Designing a minibinder for archaeal elongation factor 1-beta

The starting design is a 90-residue minibinder that rests its second and third helices against strands and loops of its target, elongation factor 1-beta from Archaea.

Target sequence: MEEMMMGKVLMTVKVFPVSTEVSLDQLLEKIKGSLPDGAELHSSEKVPIAFGLSALRVNVLVPEEEKAATQVEKAITSIEDVSEIEVEMVRRT

Starting design: SNKLEKALKILREERKILLKALRDAILSGQEKKGEVPMLIDEILFVFNELVRKNNFSESEIEALTDLGQEITIDLYLERHRARKEKAAAQ

At one end of the site, binder residues I43, L44 and F47 on helix 2 gather around target F51, a loop residue, together with T65 and Q69 on helix 3. Helix 3 then runs along the target, placing binder T72 and I73 against target L53, binder Y76 against target F16, and binder L77 against target S83. At the far end, binder R79 forms salt bridges with target E84 and E86, and binder R83 also pairs with E84.

Every structure here is predicted, and every verdict on binding is computed from the modelled interface rather than measured. Each design makes one mutation in the running best, which at first is the starting design.

1. How does G to A at position 68 look for binding? Result: Poor; predicted binding deteriorates sharply. Binder G68, on helix 3, only grazes target F51. Alanine adds just a methyl group, yet the binder can no longer be placed on the target with confidence. A likely reading is that this spot beside the target's ring has no room for a side chain. Glycine stays.

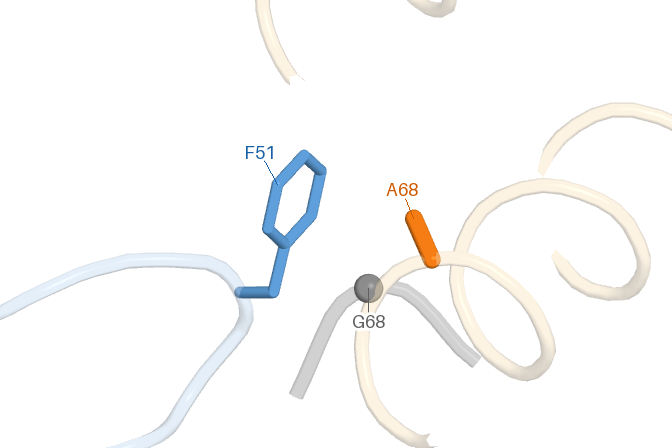
G to A at position 68 beside target F51, with the old residue in gray, the new side chain in orange and the target in blue. In every panel, a dashed line is a polar contact in that particular model; the text follows the consensus of the predictions, so the two can differ.

2. Does R to G at position 79 leave the target bound more firmly than the running best does? Result: No, less firmly, according to the prediction. Binder R79 lies against target E84 and pairs its positive charge with both E84 and E86, on a target strand. The variant has no reliable pose to inspect, but glycine cannot form those salt bridges and also tends to weaken a helix. Either effect could contribute, and arginine is kept.

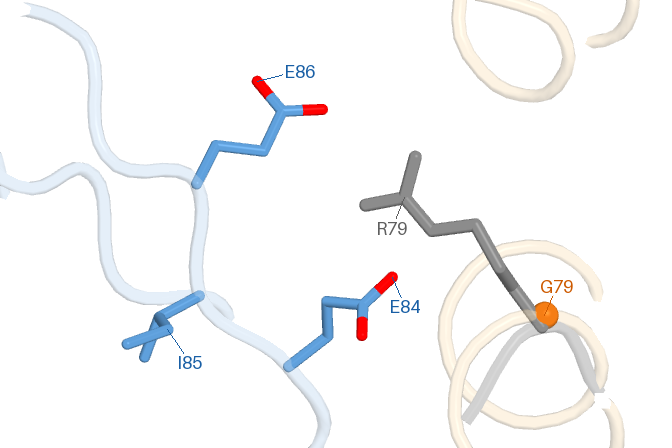
R to G at position 79, with the variant laid onto the earlier pose near target E84, I85 and E86.

3. Is it true that G to I at position 68 would leave binding unaffected? Result: No, binding is predicted to drop steeply. A bulky, branched side chain replaces the binder glycine that brushes target F51, and no dependable arrangement of the complex emerges. Since alanine also fares badly, the position probably needs empty space more than it needs a hydrophobic partner for the ring. The starting design remains the running best.

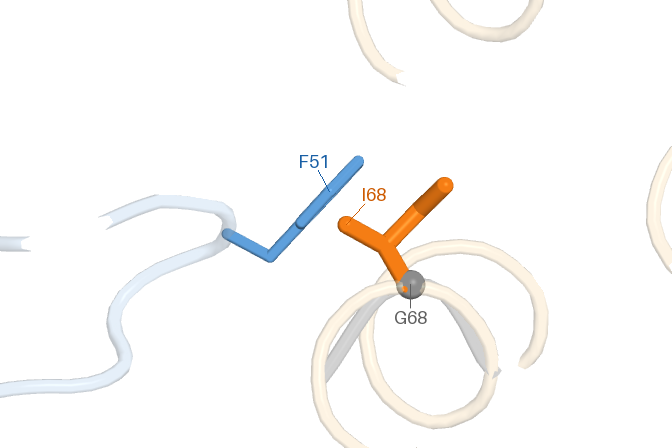
G to I at position 68, with the variant superimposed on the earlier pose beside target F51.

4. Does the design with Y to F at position 76 bind the target less or more avidly than the running best? Result: Less avidly, as modelled. Binder Y76, on helix 3, rests against F16 on a target strand. Phenylalanine keeps the ring and loses only the hydroxyl, but the binder's placement becomes uncertain. The hydroxyl seems to matter, although the contacts do not show why. Tyrosine stays.

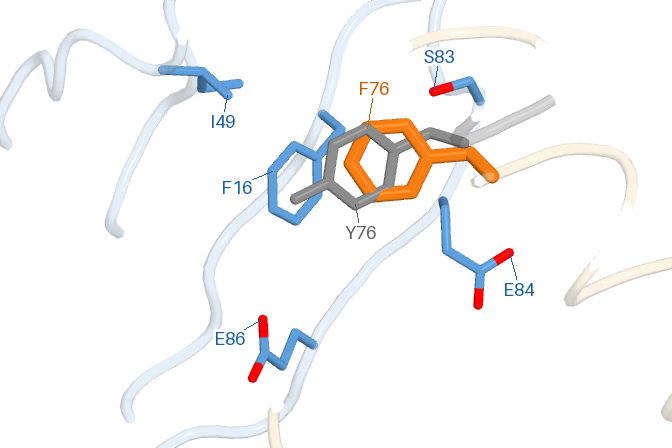
Y to F at position 76, shown with target F16, I49, S83, E84 and E86.

5. Does Y to N at position 76 hurt or help binding to the target? Result: It hurts predicted binding badly. Asparagine is short and polar, with nothing like the broad face that binder Y76 offers target F16, and the variant finds no convincing pose. The loss is larger than with phenylalanine, which suggests that the aromatic ring does much of the work here. The mutation is dropped.

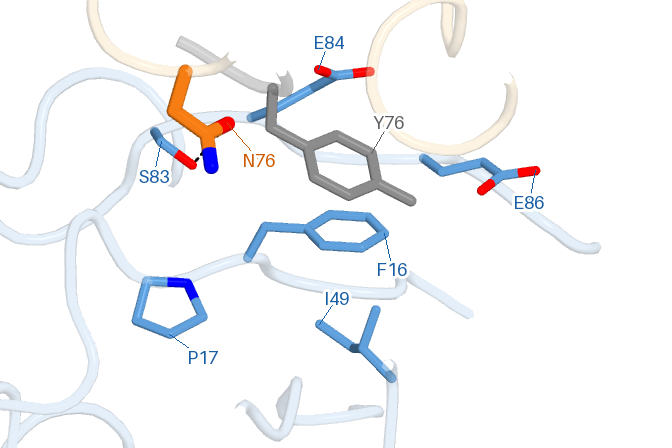
Y to N at position 76, among target residues including F16, P17 and E84.

6. Does L to F at position 44 reduce the binder's affinity for the target? Result: Yes, it reduces the predicted affinity. Binder L44 is one of the helix 2 residues surrounding target F51. Another aromatic ring might seem a natural partner, but with it the binding geometry is left in doubt. Phenylalanine is larger and flatter than leucine and may crowd the pocket. Leucine is retained.

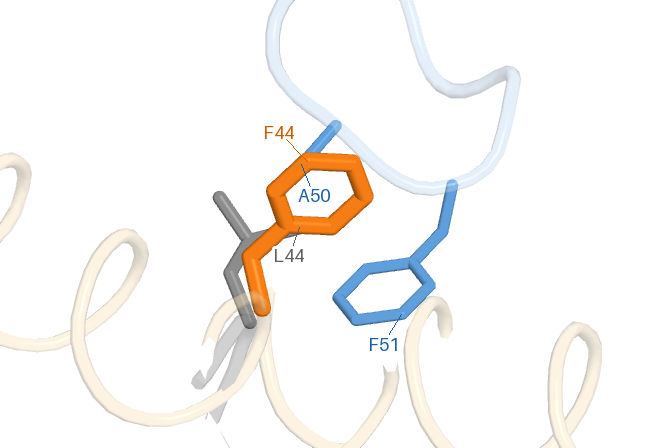
L to F at position 44, next to target A50 and F51.

7. How does Y to Q at position 76 look for binding? Result: Poor; computed binding deteriorates greatly. Glutamine reaches farther than asparagine, yet it too leaves the binder without a trustworthy pose. Extra length and hydrogen-bonding groups apparently cannot replace a ring lying against target F16. The running best is still the starting design.

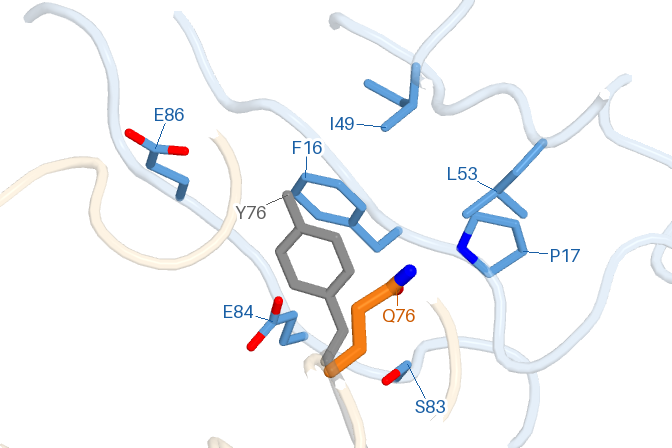
Y to Q at position 76, with target residues including F16, I49, L53 and E84.

8. Does I to L at position 43 leave the target held more firmly than the running best does? Result: Yes, it is predicted to be held more firmly. This helix 2 residue presses against target F51 both before and after, so the contacts alone do not explain the gain. Leucine has the same size as isoleucine but branches farther from the backbone, which may suit both the helix and the fit around the ring. This design becomes the running best.

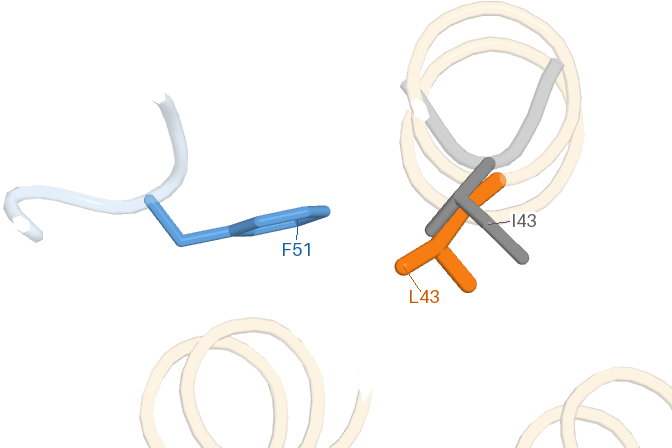
I to L at position 43, beside target F51.

9. Is it true that I to L at position 73 would make no difference to binding? Result: No, binding is expected to rise. In the running best, binder I73 on helix 3 touches target P17, V18, S19 and L53. Leucine keeps P17, S19 and L53 while trading V18 for T20. Elsewhere, binder Q69 gains packing against target L53, and binder R79 against target E86. The new shape may let the whole helix settle more closely. L73 is carried forward with L43.

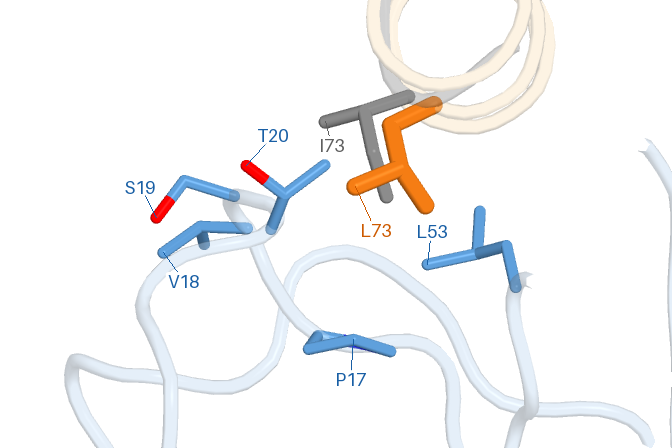
I to L at position 73, shown with target P17, V18, S19, T20 and L53.

10. Does the design with F to I at position 47 bind less or more avidly than the running best? Result: Far less avidly in the prediction. Binder F47, on helix 2, meets target F51, and with isoleucine there the complex cannot be modelled with confidence. Both side chains are hydrophobic, so the reach or aromatic face of phenylalanine is probably what counts. F47 stays.

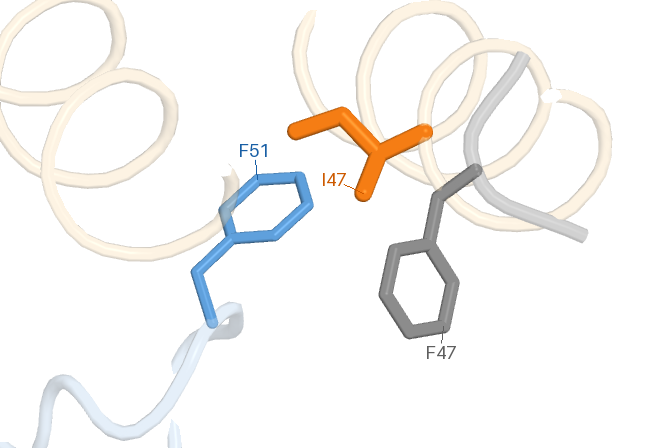
F to I at position 47, next to target F51.

11. Does Y to G at position 76 hurt or help binding? Result: It hurts modelled binding severely. The binder adopts a different pose, in which position 76 has left target F16 and only skims target S19, T20 and E21. Removing the ring plausibly takes away an anchor that positions helix 3, and glycine may loosen the helix as well. The running best keeps tyrosine.

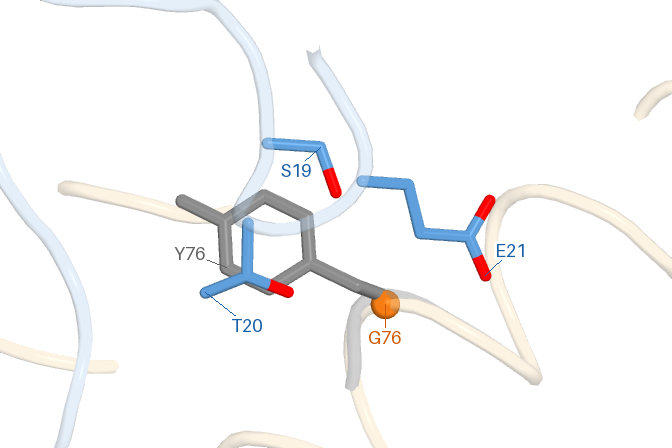
Y to G at position 76, with the old binder laid onto the new pose near target S19, T20 and E21.

12. Does L to A at position 73 reduce affinity for the target? Result: Yes, it greatly reduces the computed affinity. Binder L73 reaches target P17, S19 and T20 as well as L53, whereas the alanine variant has no well-defined placement. A methyl group is presumably too short to fill the space among these residues. Leucine remains.

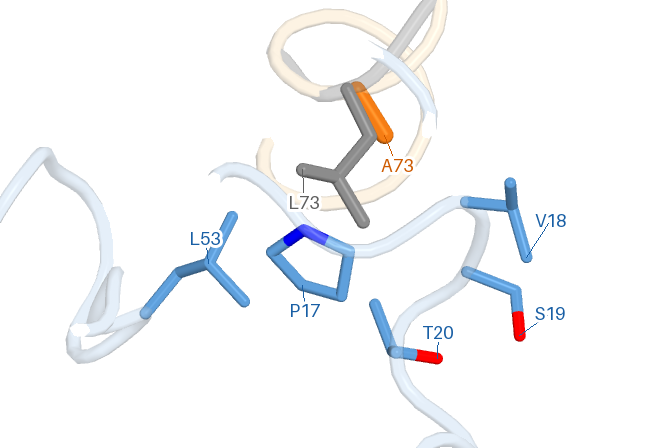
L to A at position 73, with the variant overlaid on the earlier pose by target P17, V18, S19, T20 and L53.

13. How does L to F at position 73 look for binding? Result: Poor; predicted binding falls a long way. Binder F73 still meets target P17, S19 and L53, and touches V18 in place of T20. However, binder Q69 loses its packing against target L53, and binder R79 its packing against target E86, the same contacts that arrive with leucine. The ring may be too bulky or rigid to sit comfortably here. The mutation is set aside.

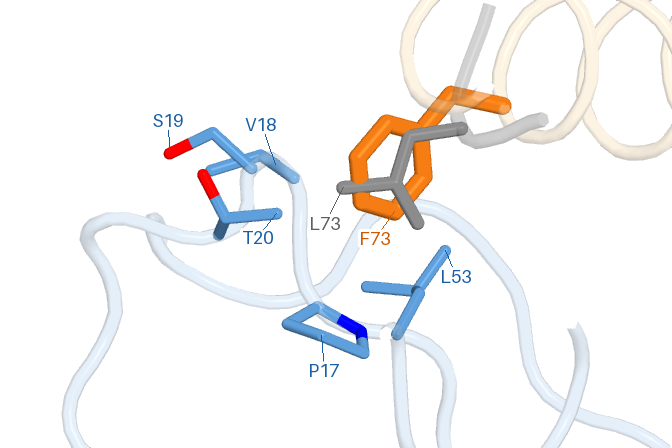
L to F at position 73, among target P17, V18, S19, T20 and L53.

14. Does Q to A at position 69 leave the target bound more firmly than the running best does? Result: No, about as firmly, by the prediction. Binder Q69 hydrogen-bonds to the backbone of target F51 and lies against F51 and L53. Alanine makes only glancing contact with target T20, F51 and L53. Perhaps the hydrogen bond does little more than repay the cost of removing water from glutamine, or alanine's preference for helices offsets the loss. With no clear gain, Q69 stays.

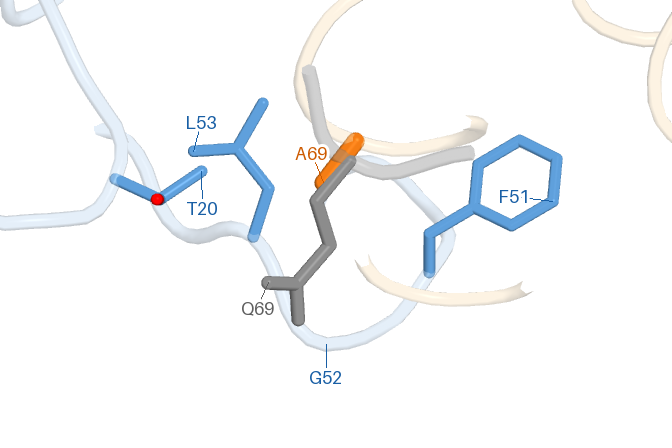
Q to A at position 69, shown with target T20, F51, G52 and L53.

15. Is it true that D to K at position 66 would leave binding unaffected? Result: No, predicted binding would rise. Binder D66, on helix 3, has no consistent contact with the target. Lysine reaches a target loop, where it lies along T20, hydrogen-bonds to it and forms a salt bridge with E21. Farther along, binder R79 gains packing against target E84, and binder H80 against target S83. Replacing a short negative side chain with a long positive one near a glutamate is the likely benefit. K66 joins L43 and L73 in the running best.

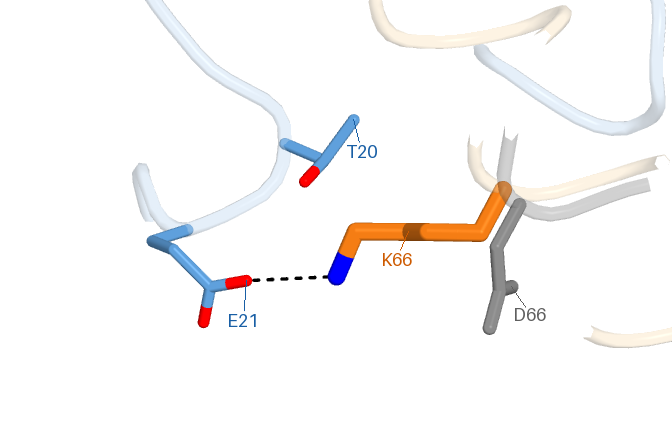
D to K at position 66, beside target T20 and E21.

16. With K66 now present, does the design with L to F at position 73 bind less or more avidly than the running best? Result: Much less avidly, as computed. Binder F73 keeps all of leucine's target partners, P17, S19, T20 and L53, and adds V18. These contacts do not account for the loss, but a similar result in two backgrounds suggests that the ring's shape fits poorly. Touching more residues need not mean fitting better. L73 is kept.

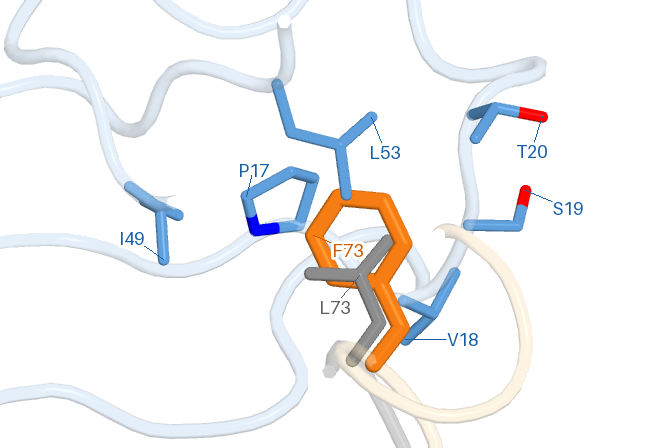
L to F at position 73, with target P17, V18, S19, T20, I49 and L53.

17. Does L to A at position 77 hurt or help binding to the target? Result: It helps predicted binding. Binder L77, on helix 3, leans on S83 in a target strand, a residue that alanine scarcely reaches. Meanwhile, binder H80 gains a hydrogen bond to target E84. A large hydrophobic side chain may be a poor match for this polar patch, and trimming it may let the histidine approach more favorably. A77 is carried forward.

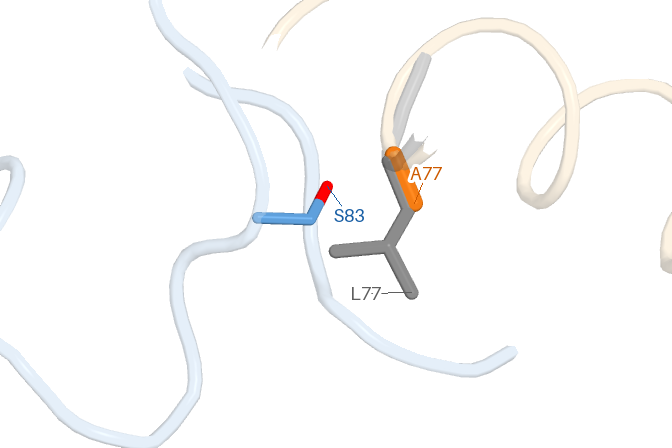
L to A at position 77, next to target S83.

The best design overall is design 17, which combines I to L at position 43, D to K at position 66, I to L at position 73 and L to A at position 77. It is predicted to bind far better than the starting design, and its interface is modelled with confidence.

Final design: SNKLEKALKILREERKILLKALRDAILSGQEKKGEVPMLIDELLFVFNELVRKNNFSESEIEALTKLGQEITLDLYAERHRARKEKAAAQ

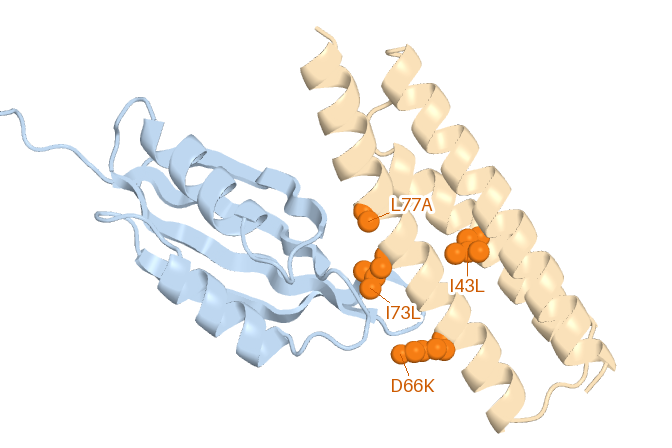
The whole final complex, with the target in pale blue, the binder in pale orange and the side chains that differ from the start as orange spheres.

What does this target want from a binder? Around target F51, the predictions favor a hydrophobic pocket with leucines at binder positions 43 and 44, phenylalanine at 47, and glycine at 68, apparently to leave room. Binder T65 and T72 also touch the target but are untested, while position 69 does about as well with alanine as with glutamine. Along helix 3, they favor leucine at 73, between target L53 and the stretch from P17 to T20, and tyrosine at 76 against target F16.

At the ends of the site, the predictions favor positive side chains facing the target's glutamates: binder K66 for E21, and binder R79 for E84 and E86. Binder H80 and R83 also meet E84, though neither is varied, and alanine is preferred to leucine at binder position 77, opposite target S83. The binder changes they disfavor are adding a side chain at 68, putting phenylalanine at 44 or 73, shrinking 73 to alanine, giving up the ring at 47, replacing the tyrosine at 76, and removing the arginine at 79.